# Design review: a nanobody against a bacterial FtrD-like protein

The target is a bacterial membrane iron-sulfur protein with an FtrD-like domain, possibly shown only in part: MGIGISPVVFGEKGSYEPSKAIQSSKSVVKIPLAQVNDGTARFFHYKVQGKDIRFFVLKSSDGIIRAAFDACDICYKARKGYRQEGDFMICNNCRNRFPSVKINILKGGCNPVPLERTISGSTLIIKVQDILKGDSYFS

The starting binder is a 116-residue nanobody: QLQLVESGGGLVQAGGSMRLSCAASGSISGYPMGWHRQAPGKQRELVAAIYNSLTIYDDSVKGRFTISRDNTKNTVYLQMNSLKVEDTAVYYCARDKERFSSELYWGQGTQVTVSS

This is the structural model for those sequences.
């Protein structure tokens, strides 16, 4: 069980048991890069005020850490999210395929809604204020 | 090109209260808004943020400060109660430059000085 000081938990799209706890403060979520840099998409929940905001992180084939909400502008109401097939994220509602290397670059439509992130040393940092933007898709 | 203008700062005694305002030159609806502060010699740090009805606070201000917004006036507020000398800083209002970008527009800042 990956335990930090954060409401962030691992998502339902794949079982993931981290070797280290995910840490969060009131302003940031910190995720060790070792937990998200093997090419497999990892799904996370951020629970706040009765809301359950879901997002995913992966290392795309070009070596870049990508992050997005588990939702898009078009299909979010179906509440089905995405799954990974190789270098693509597949919308479980419309079945369209979205190249992982375009996450954080393309936006709108059925593209996964981008979630900004930064890397500091061996740690991925996601601002909670950016996670809160998911409220529009998970309420 | 969005402008953010903070007001309401000044000198206050410890234990006192103060309300900061941040007027935006454009819409804040649909954007997270935040208050940050920078004490002398320190890095700028997040104090509070709000998106829709969701709020977050730095632990040092939780229970004492309240962020709120009025989208019809394009204004964000920070109500500061039970002020401590440690709250002395320049307070900055911020809004994202784009809906899903971490880049921010910043206001000019307003000085809050808490005297013992």
């Amino acid at each position: 069980m990956g335990i930090g000081i954060s409401p962030v938990v691992f998502g339902e799209k794949g079982s993931y048991e981290p070797s280290k706890a995910i840490q969060s403060s009131k302003s940031v979520v910190k995720i060790p890069l070792a937990q998200v840099n093997d090419g497999t998409a990892r799904f996370f929940h951020y629970k706040v005020q009765g809301k359950d905001i879901r997002f995913f992180v992966l290392k795309s084939s070009d070596g870049i850490i990508r992050a997005a909400f588990d939702a898009c502008d078009i299909c979010y109401k179906a509440r089905k999210g995405y799954r990974q097939e190789g270098d693509f994220m597949i919308c479980n509602n419309c079945r369209n395929r979205f190249p992982s290397v375009k996450i954080n670059i393309l936006k709108g439509g059925c593209n996964p809604v981008p979630l900004e992130r930064t890397i500091s040393g061996s740690t991925l940092i996601i601002k909670v204020q950016d996670i809160l933007k998911g409220d529009s898709y998970f309420s | 090109q969005l402008q953010l203008v903070e007001s309401g700062g000044g000198l206050v005694q410890a234990g006192g209260s103060m309300r900061l305002s941040c007027a935006a030159s454009g819409s804040i609806s649909g954007y997270p808004m935040g208050w940050h502060r920078q004490a002398p010699g320190k890095q700028r740090e997040l104090v509070a943020a709000i998106y829709n009805s969701l709020t977050i606070y730095d632990d040092s201000v939780k229970g004492r400060f309240t962020i709120s917004r009025d989208n019809t006036k394009n204004t964000v507020y920070l109500q500061m109660n039970s002020l401590k000398v440690e709250d002395t800083a320049v307070y900055y209002c911020a809004r994202d430059k784009e809906r899903f970008s971490s880049e921010l527009y910043w206001g000019q800042g307003t000085q809050v000085t808490v005297s013992s």

The site centres on the target's helical residues between V128 and Y137. The binder's CDR2 covers target L132, D135 and nearby Q49, while CDR1 and CDR3 converge on target K133. Numbering is sequential along each chain and follows no antibody scheme. All structures and outcomes are computed, so experiments might disagree.

## Design 1: F to H at position 100, S to E at position 102

Binder F100 rests against target V113, K133 and Y137, while S102 touches target E116 and hydrogen-bonds to D130. Predicted affinity falls sharply, and no reliable pose emerges. Histidine offers less hydrophobic surface and glutamate probably repels its acidic neighbours, so either could be responsible.

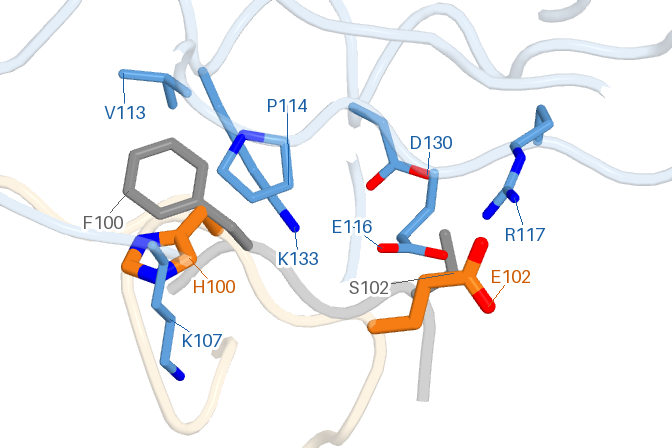
F to H at position 100 and S to E at position 102, with old side chains gray, new ones orange, and target residues including V113, E116 and D130 blue. Each close-up shows one of several predicted models, with close polar atoms joined by dashes; the text goes by what most predictions agree on, which may be fewer bonds.

## Design 2: D to R at position 96

Binder D96 forms a salt bridge with target K133 but lies near the similarly charged D130. Predicted binding is far weaker. The complex cannot be placed confidently, suggesting that pairing with the lysine matters more than relieving the repulsion.

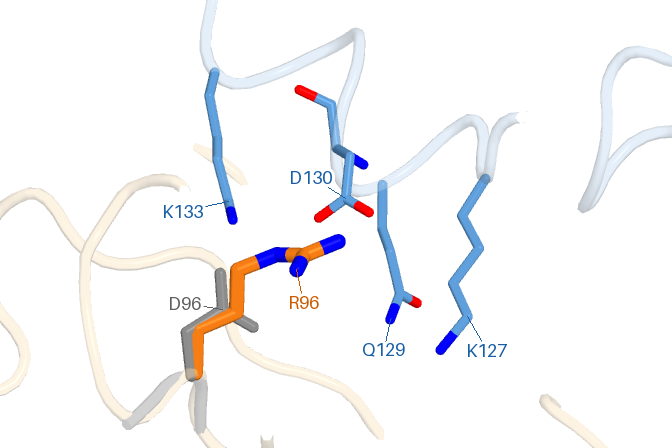
D to R at position 96, overlaid on the earlier pose beside target D130 and K133.

## Design 3: S to D at position 102, L to I at position 104

Binder S102 hydrogen-bonds to target D130, and L104 grazes target Q129. The pair is predicted to impair binding severely, leaving no dependable pose. Another acid beside target E116 and D130 is the likelier cause, though it is not isolated.

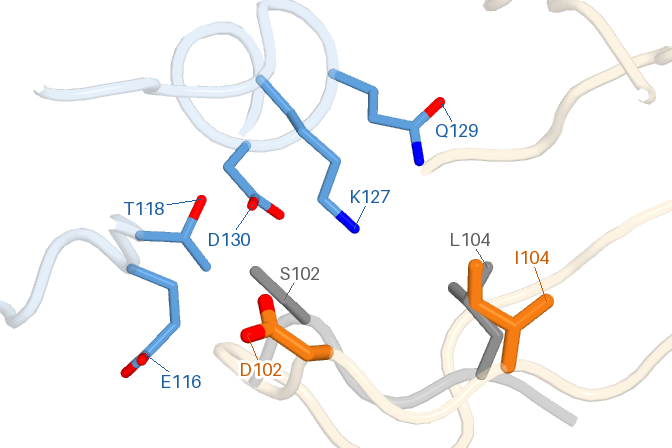
S to D at position 102 and L to I at position 104, near target E116, Q129 and D130.

## Design 4: R to S at position 99, S to G at position 102

Binder R99 hydrogen-bonds to target Y137 and has a backbone bond with K133; S102 bonds to target D130. This design is predicted to bind much more weakly. Its placement is uncertain, but both swaps remove hydrogen-bonding groups, and glycine may loosen CDR3.

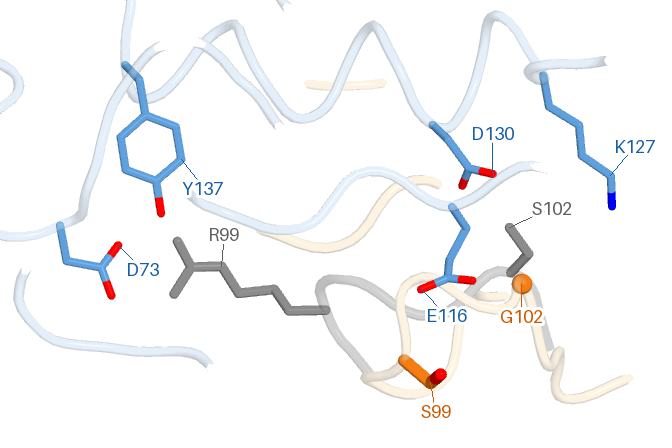
R to S at position 99 and S to G at position 102, overlaid on the earlier pose near target D73, D130 and Y137.

## Design 5: Y to K at position 51, D to Y at position 96

Binder Y51 lies across target L132, K133 and D135 and hydrogen-bonds to S136, while D96 pairs with target K133. Predicted affinity falls steeply, with no trustworthy pose. Target K133 would plausibly lose its countercharge and gain a positive neighbour.

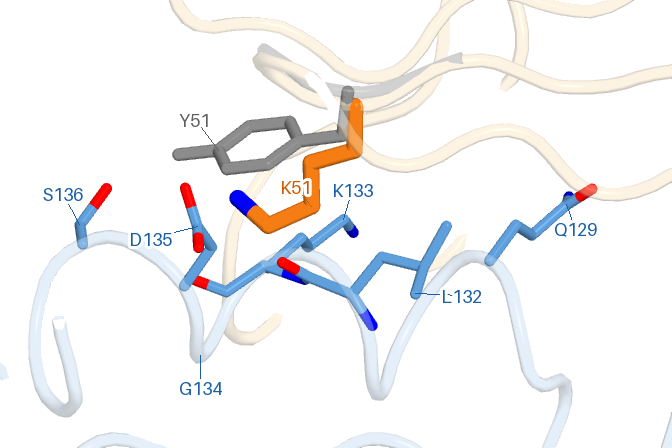
Y to K at position 51, overlaid on the earlier pose against target L132, K133 and S136.

## Design 6: E to S at position 98

Binder E98 makes a salt bridge with target K107. Predicted affinity rises, and this becomes the running best. S98 only brushes target K133, but binder F100 now contacts target K107. Releasing the lysine may let it lie against the ring, and exposed salt bridges often contribute little.

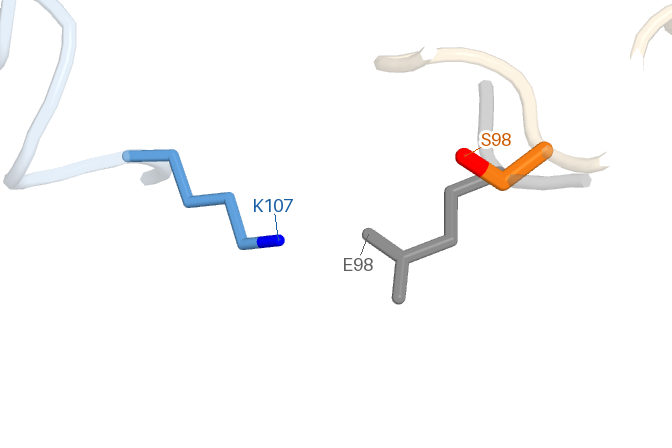
E to S at position 98, beside target K107.

## Design 7: P to L at position 32, L to H at position 104

Binder P32 touches target K133, while L104 has no lasting contact. Predicted binding is much stronger, so both swaps join S98 in the running best. L32 reaches both target Q129 and K133, H104 skims Q129, and binder D96 no longer sits close to target D130. Fuller packing by leucine is a plausible reason, but the swaps' contributions cannot be separated.

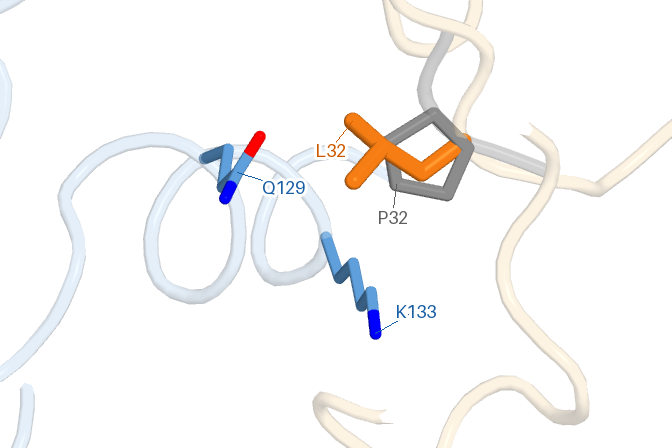
P to L at position 32, beside target Q129 and K133.

## Design 8: D to E at position 96, S to G at position 102

Binder D96 lies against and pairs with target K133, and S102 bonds to target D130. The swaps are predicted to weaken binding greatly, and the pose is unresolved. Glutamate keeps the charge but may be too long, or the missing serine hydroxyl may be responsible.

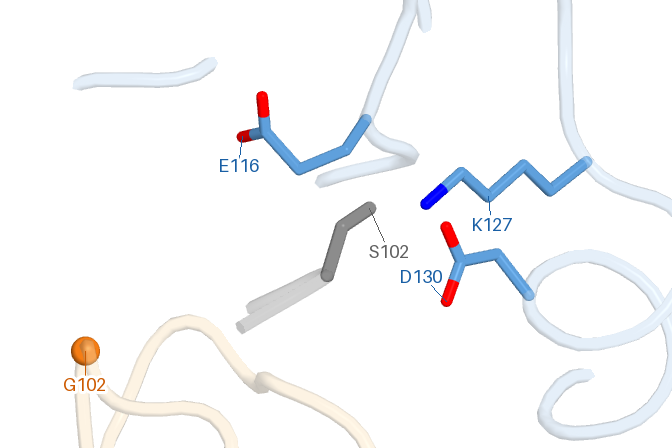
S to G at position 102, overlaid on the earlier pose near target E116 and D130.

## Design 9: T to Y at position 55, S to D at position 101

Binder T55 makes backbone and side-chain hydrogen bonds with target Q49; S101 has a backbone bond with target K133. Predicted affinity falls far below the running best. Both backbone bonds survive, but the threonine's second bond disappears, as does binder Y51's bond to target S136. Added bulk or charge may disturb the polar fit.

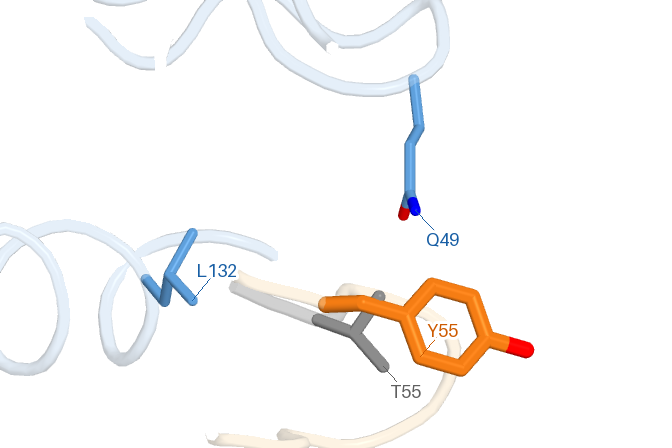
T to Y at position 55, beside target Q49 and L132.

## Design 10: A to Q at position 49, D to Q at position 96

Binder A49 lightly contacts target Q129 and L132, and D96 pairs with target K133. Predicted binding is far weaker, without a convincing pose. Glutamine may crowd the helix from position 49, and at 96 it cannot form the salt bridge.

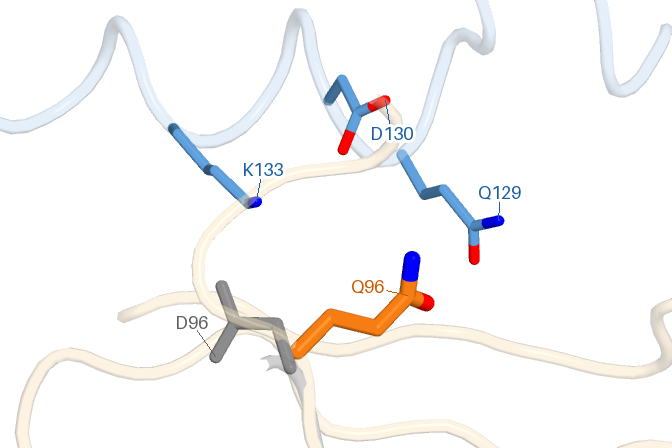
D to Q at position 96, overlaid on the earlier pose near target Q129, D130 and K133.

## Design 11: Y to Q at position 51, F to D at position 100

Binder Y51 covers target L132, K133 and D135, while F100 now rests on target K107 and P114. The swaps are predicted to impair binding heavily. No clear pose remains, probably because smaller polar groups cannot replace two broad aromatic surfaces.

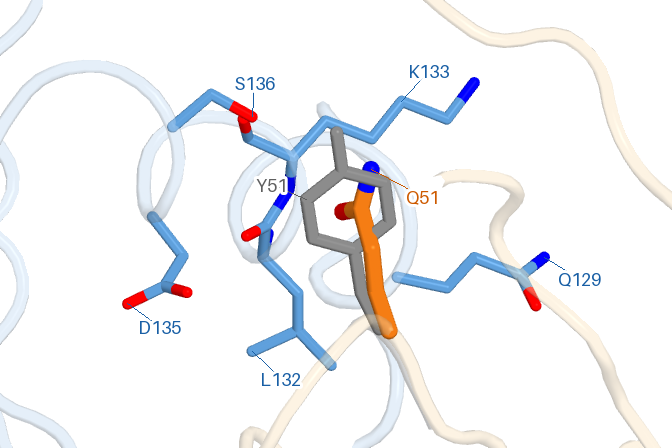
Y to Q at position 51, overlaid on the earlier pose against target L132, D135 and S136.

## Design 12: L to I at position 32, S to T at position 101

Binder L32 contacts target Q129 and K133, and S101 has its backbone bond with K133. Predicted affinity falls sharply. The binder shifts: I32 trades target Q129 for L132, and T101 makes no lasting contact. New hydrogen bonds form elsewhere, but binder Y51 and N52 lose theirs to target S136 and D135, respectively. Both replacements branch near the backbone, which may fit poorly here.

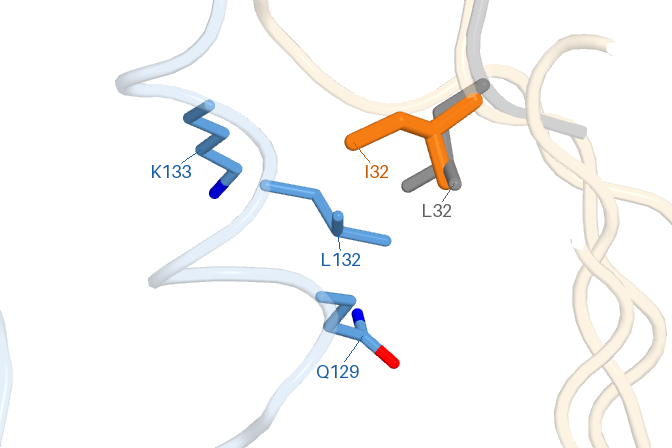
L to I at position 32 near target Q129, L132 and K133, with the old binder overlaid on the new pose.

## Design 13: F to Q at position 100, S to K at position 102

Binder F100 touches target K107 and P114, and S102 meets target E116 and D130. The design is predicted to bind far more weakly. The pose moves, neither new residue holds a contact, and binder Y51 and S101 lose hydrogen bonds. Lysine may be too long despite its complementary charge, though losing the ring could suffice.

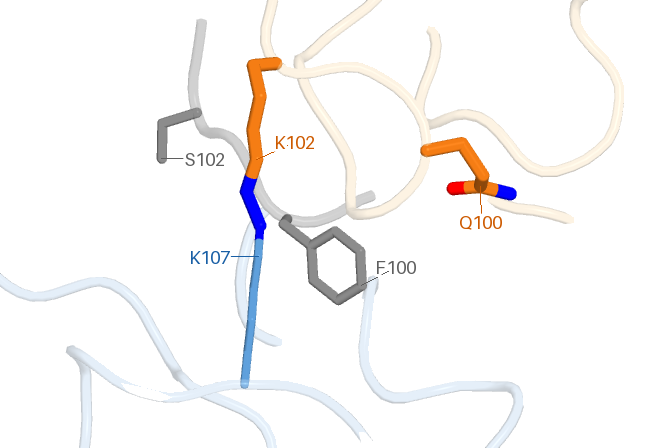
F to Q at position 100 and S to K at position 102, with target K107 and the old binder overlaid on the new pose.

## Design 14: D to P at position 96

Binder D96 supplies the countercharge to target K133. Proline is predicted to weaken binding greatly, and no firm pose is found. Like every replacement tried here, it removes a short acid that seems well matched to the lysine; it may also distort the loop.

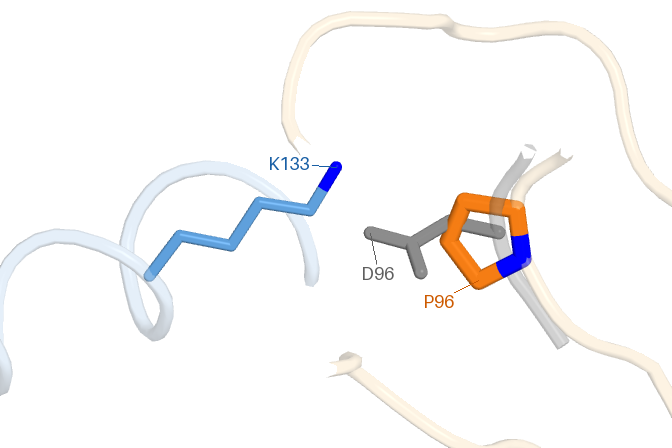
D to P at position 96, overlaid on the earlier pose beside target K133.

## Design 15: L to Y at position 32

Binder L32 sits against target Q129 and K133. Predicted binding is much weaker. In a shifted pose, Y32 touches target Q129 and L132 but leaves K133. Binder D59 gains a salt bridge with target K26, while Y51 loses its bond to target S136 and I56 leaves target L132. The ring is probably too large for the earlier fit.

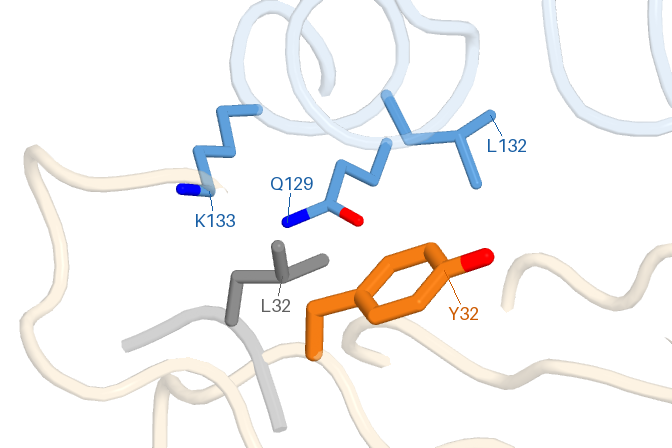
L to Y at position 32, beside target Q129, L132 and K133.

## Design 16: F to V at position 100

Binder F100 lies on target K107 and P114. Predicted affinity falls steeply, and the binder has no reliable placement. This single swap suggests that hydrophobicity is insufficient without the ring's reach and flat face.

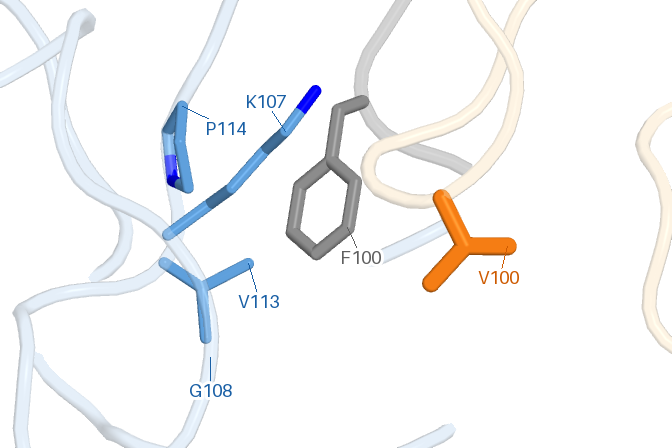
F to V at position 100, overlaid on the earlier pose near target K107, V113 and P114.

## Design 17: L to V at position 32, R to S at position 99

Binder L32 spans target Q129 and K133, while R99 now pairs with target D73 and bonds to Y137. The swaps are predicted to impair binding severely. V32 keeps only target K133, and S99 merely grazes target K107. Despite new hydrogen bonds from binder D96 and K97, D96 again approaches target D130 and F100 leaves target P114. Both shorter side chains may lack the necessary reach.

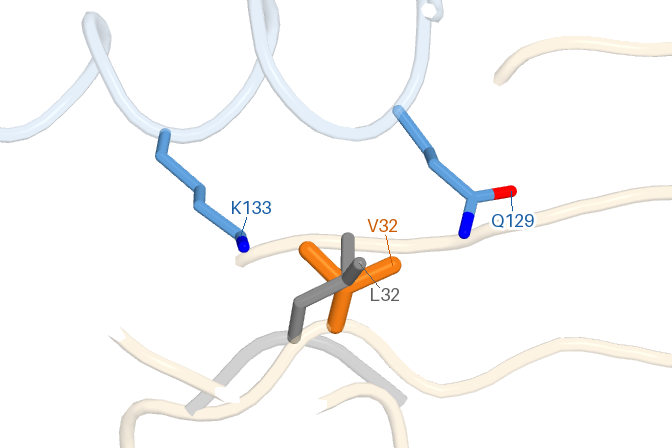
L to V at position 32, beside target Q129 and K133.

## The overall best

Design 7, carrying P to L at position 32, E to S at position 98 and L to H at position 104, is predicted to bind far more tightly than the start, with a confidently modelled interface.

Its sequence is: QLQLVESGGGLVQAGGSMRLSCAASGSISGYLMGWHRQAPGKQRELVAAIYNSLTIYDDSVKGRFTISRDNTKNTVYLQMNSLKVEDTAVYYCARDKSRFSSEHYWGQGTQVTVSS

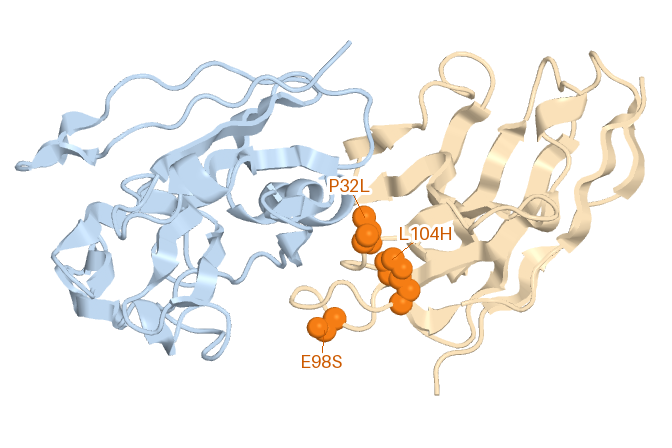
The final complex, with the target pale blue, the binder pale orange and side chains that differ from the start as orange spheres.

## What this target wants

The predictions favor surrounding target K133 with a short acid at binder position 96, a leucine-sized hydrophobe at 32 and tyrosine at 51, while phenylalanine at 100 covers target K107 and P114. Single swaps support D96, L32 and F100. Evidence for Y51, for R99 reaching target D73 and Y137, and for small serines at 101 and 102 comes only from paired swaps. Binder residues 52 to 56 add hydrogen bonds and hydrophobic contact around target Q49, L132 and D135, but are mostly untested. Serine is preferred to glutamate at 98, and H104's own contribution is unknown.

The predictions argue against replacing D96, shrinking F100 or putting a bulky ring at 32. More tentatively, they disfavor acids beside target E116 and D130, and changes that break binder Y51's bond to target S136.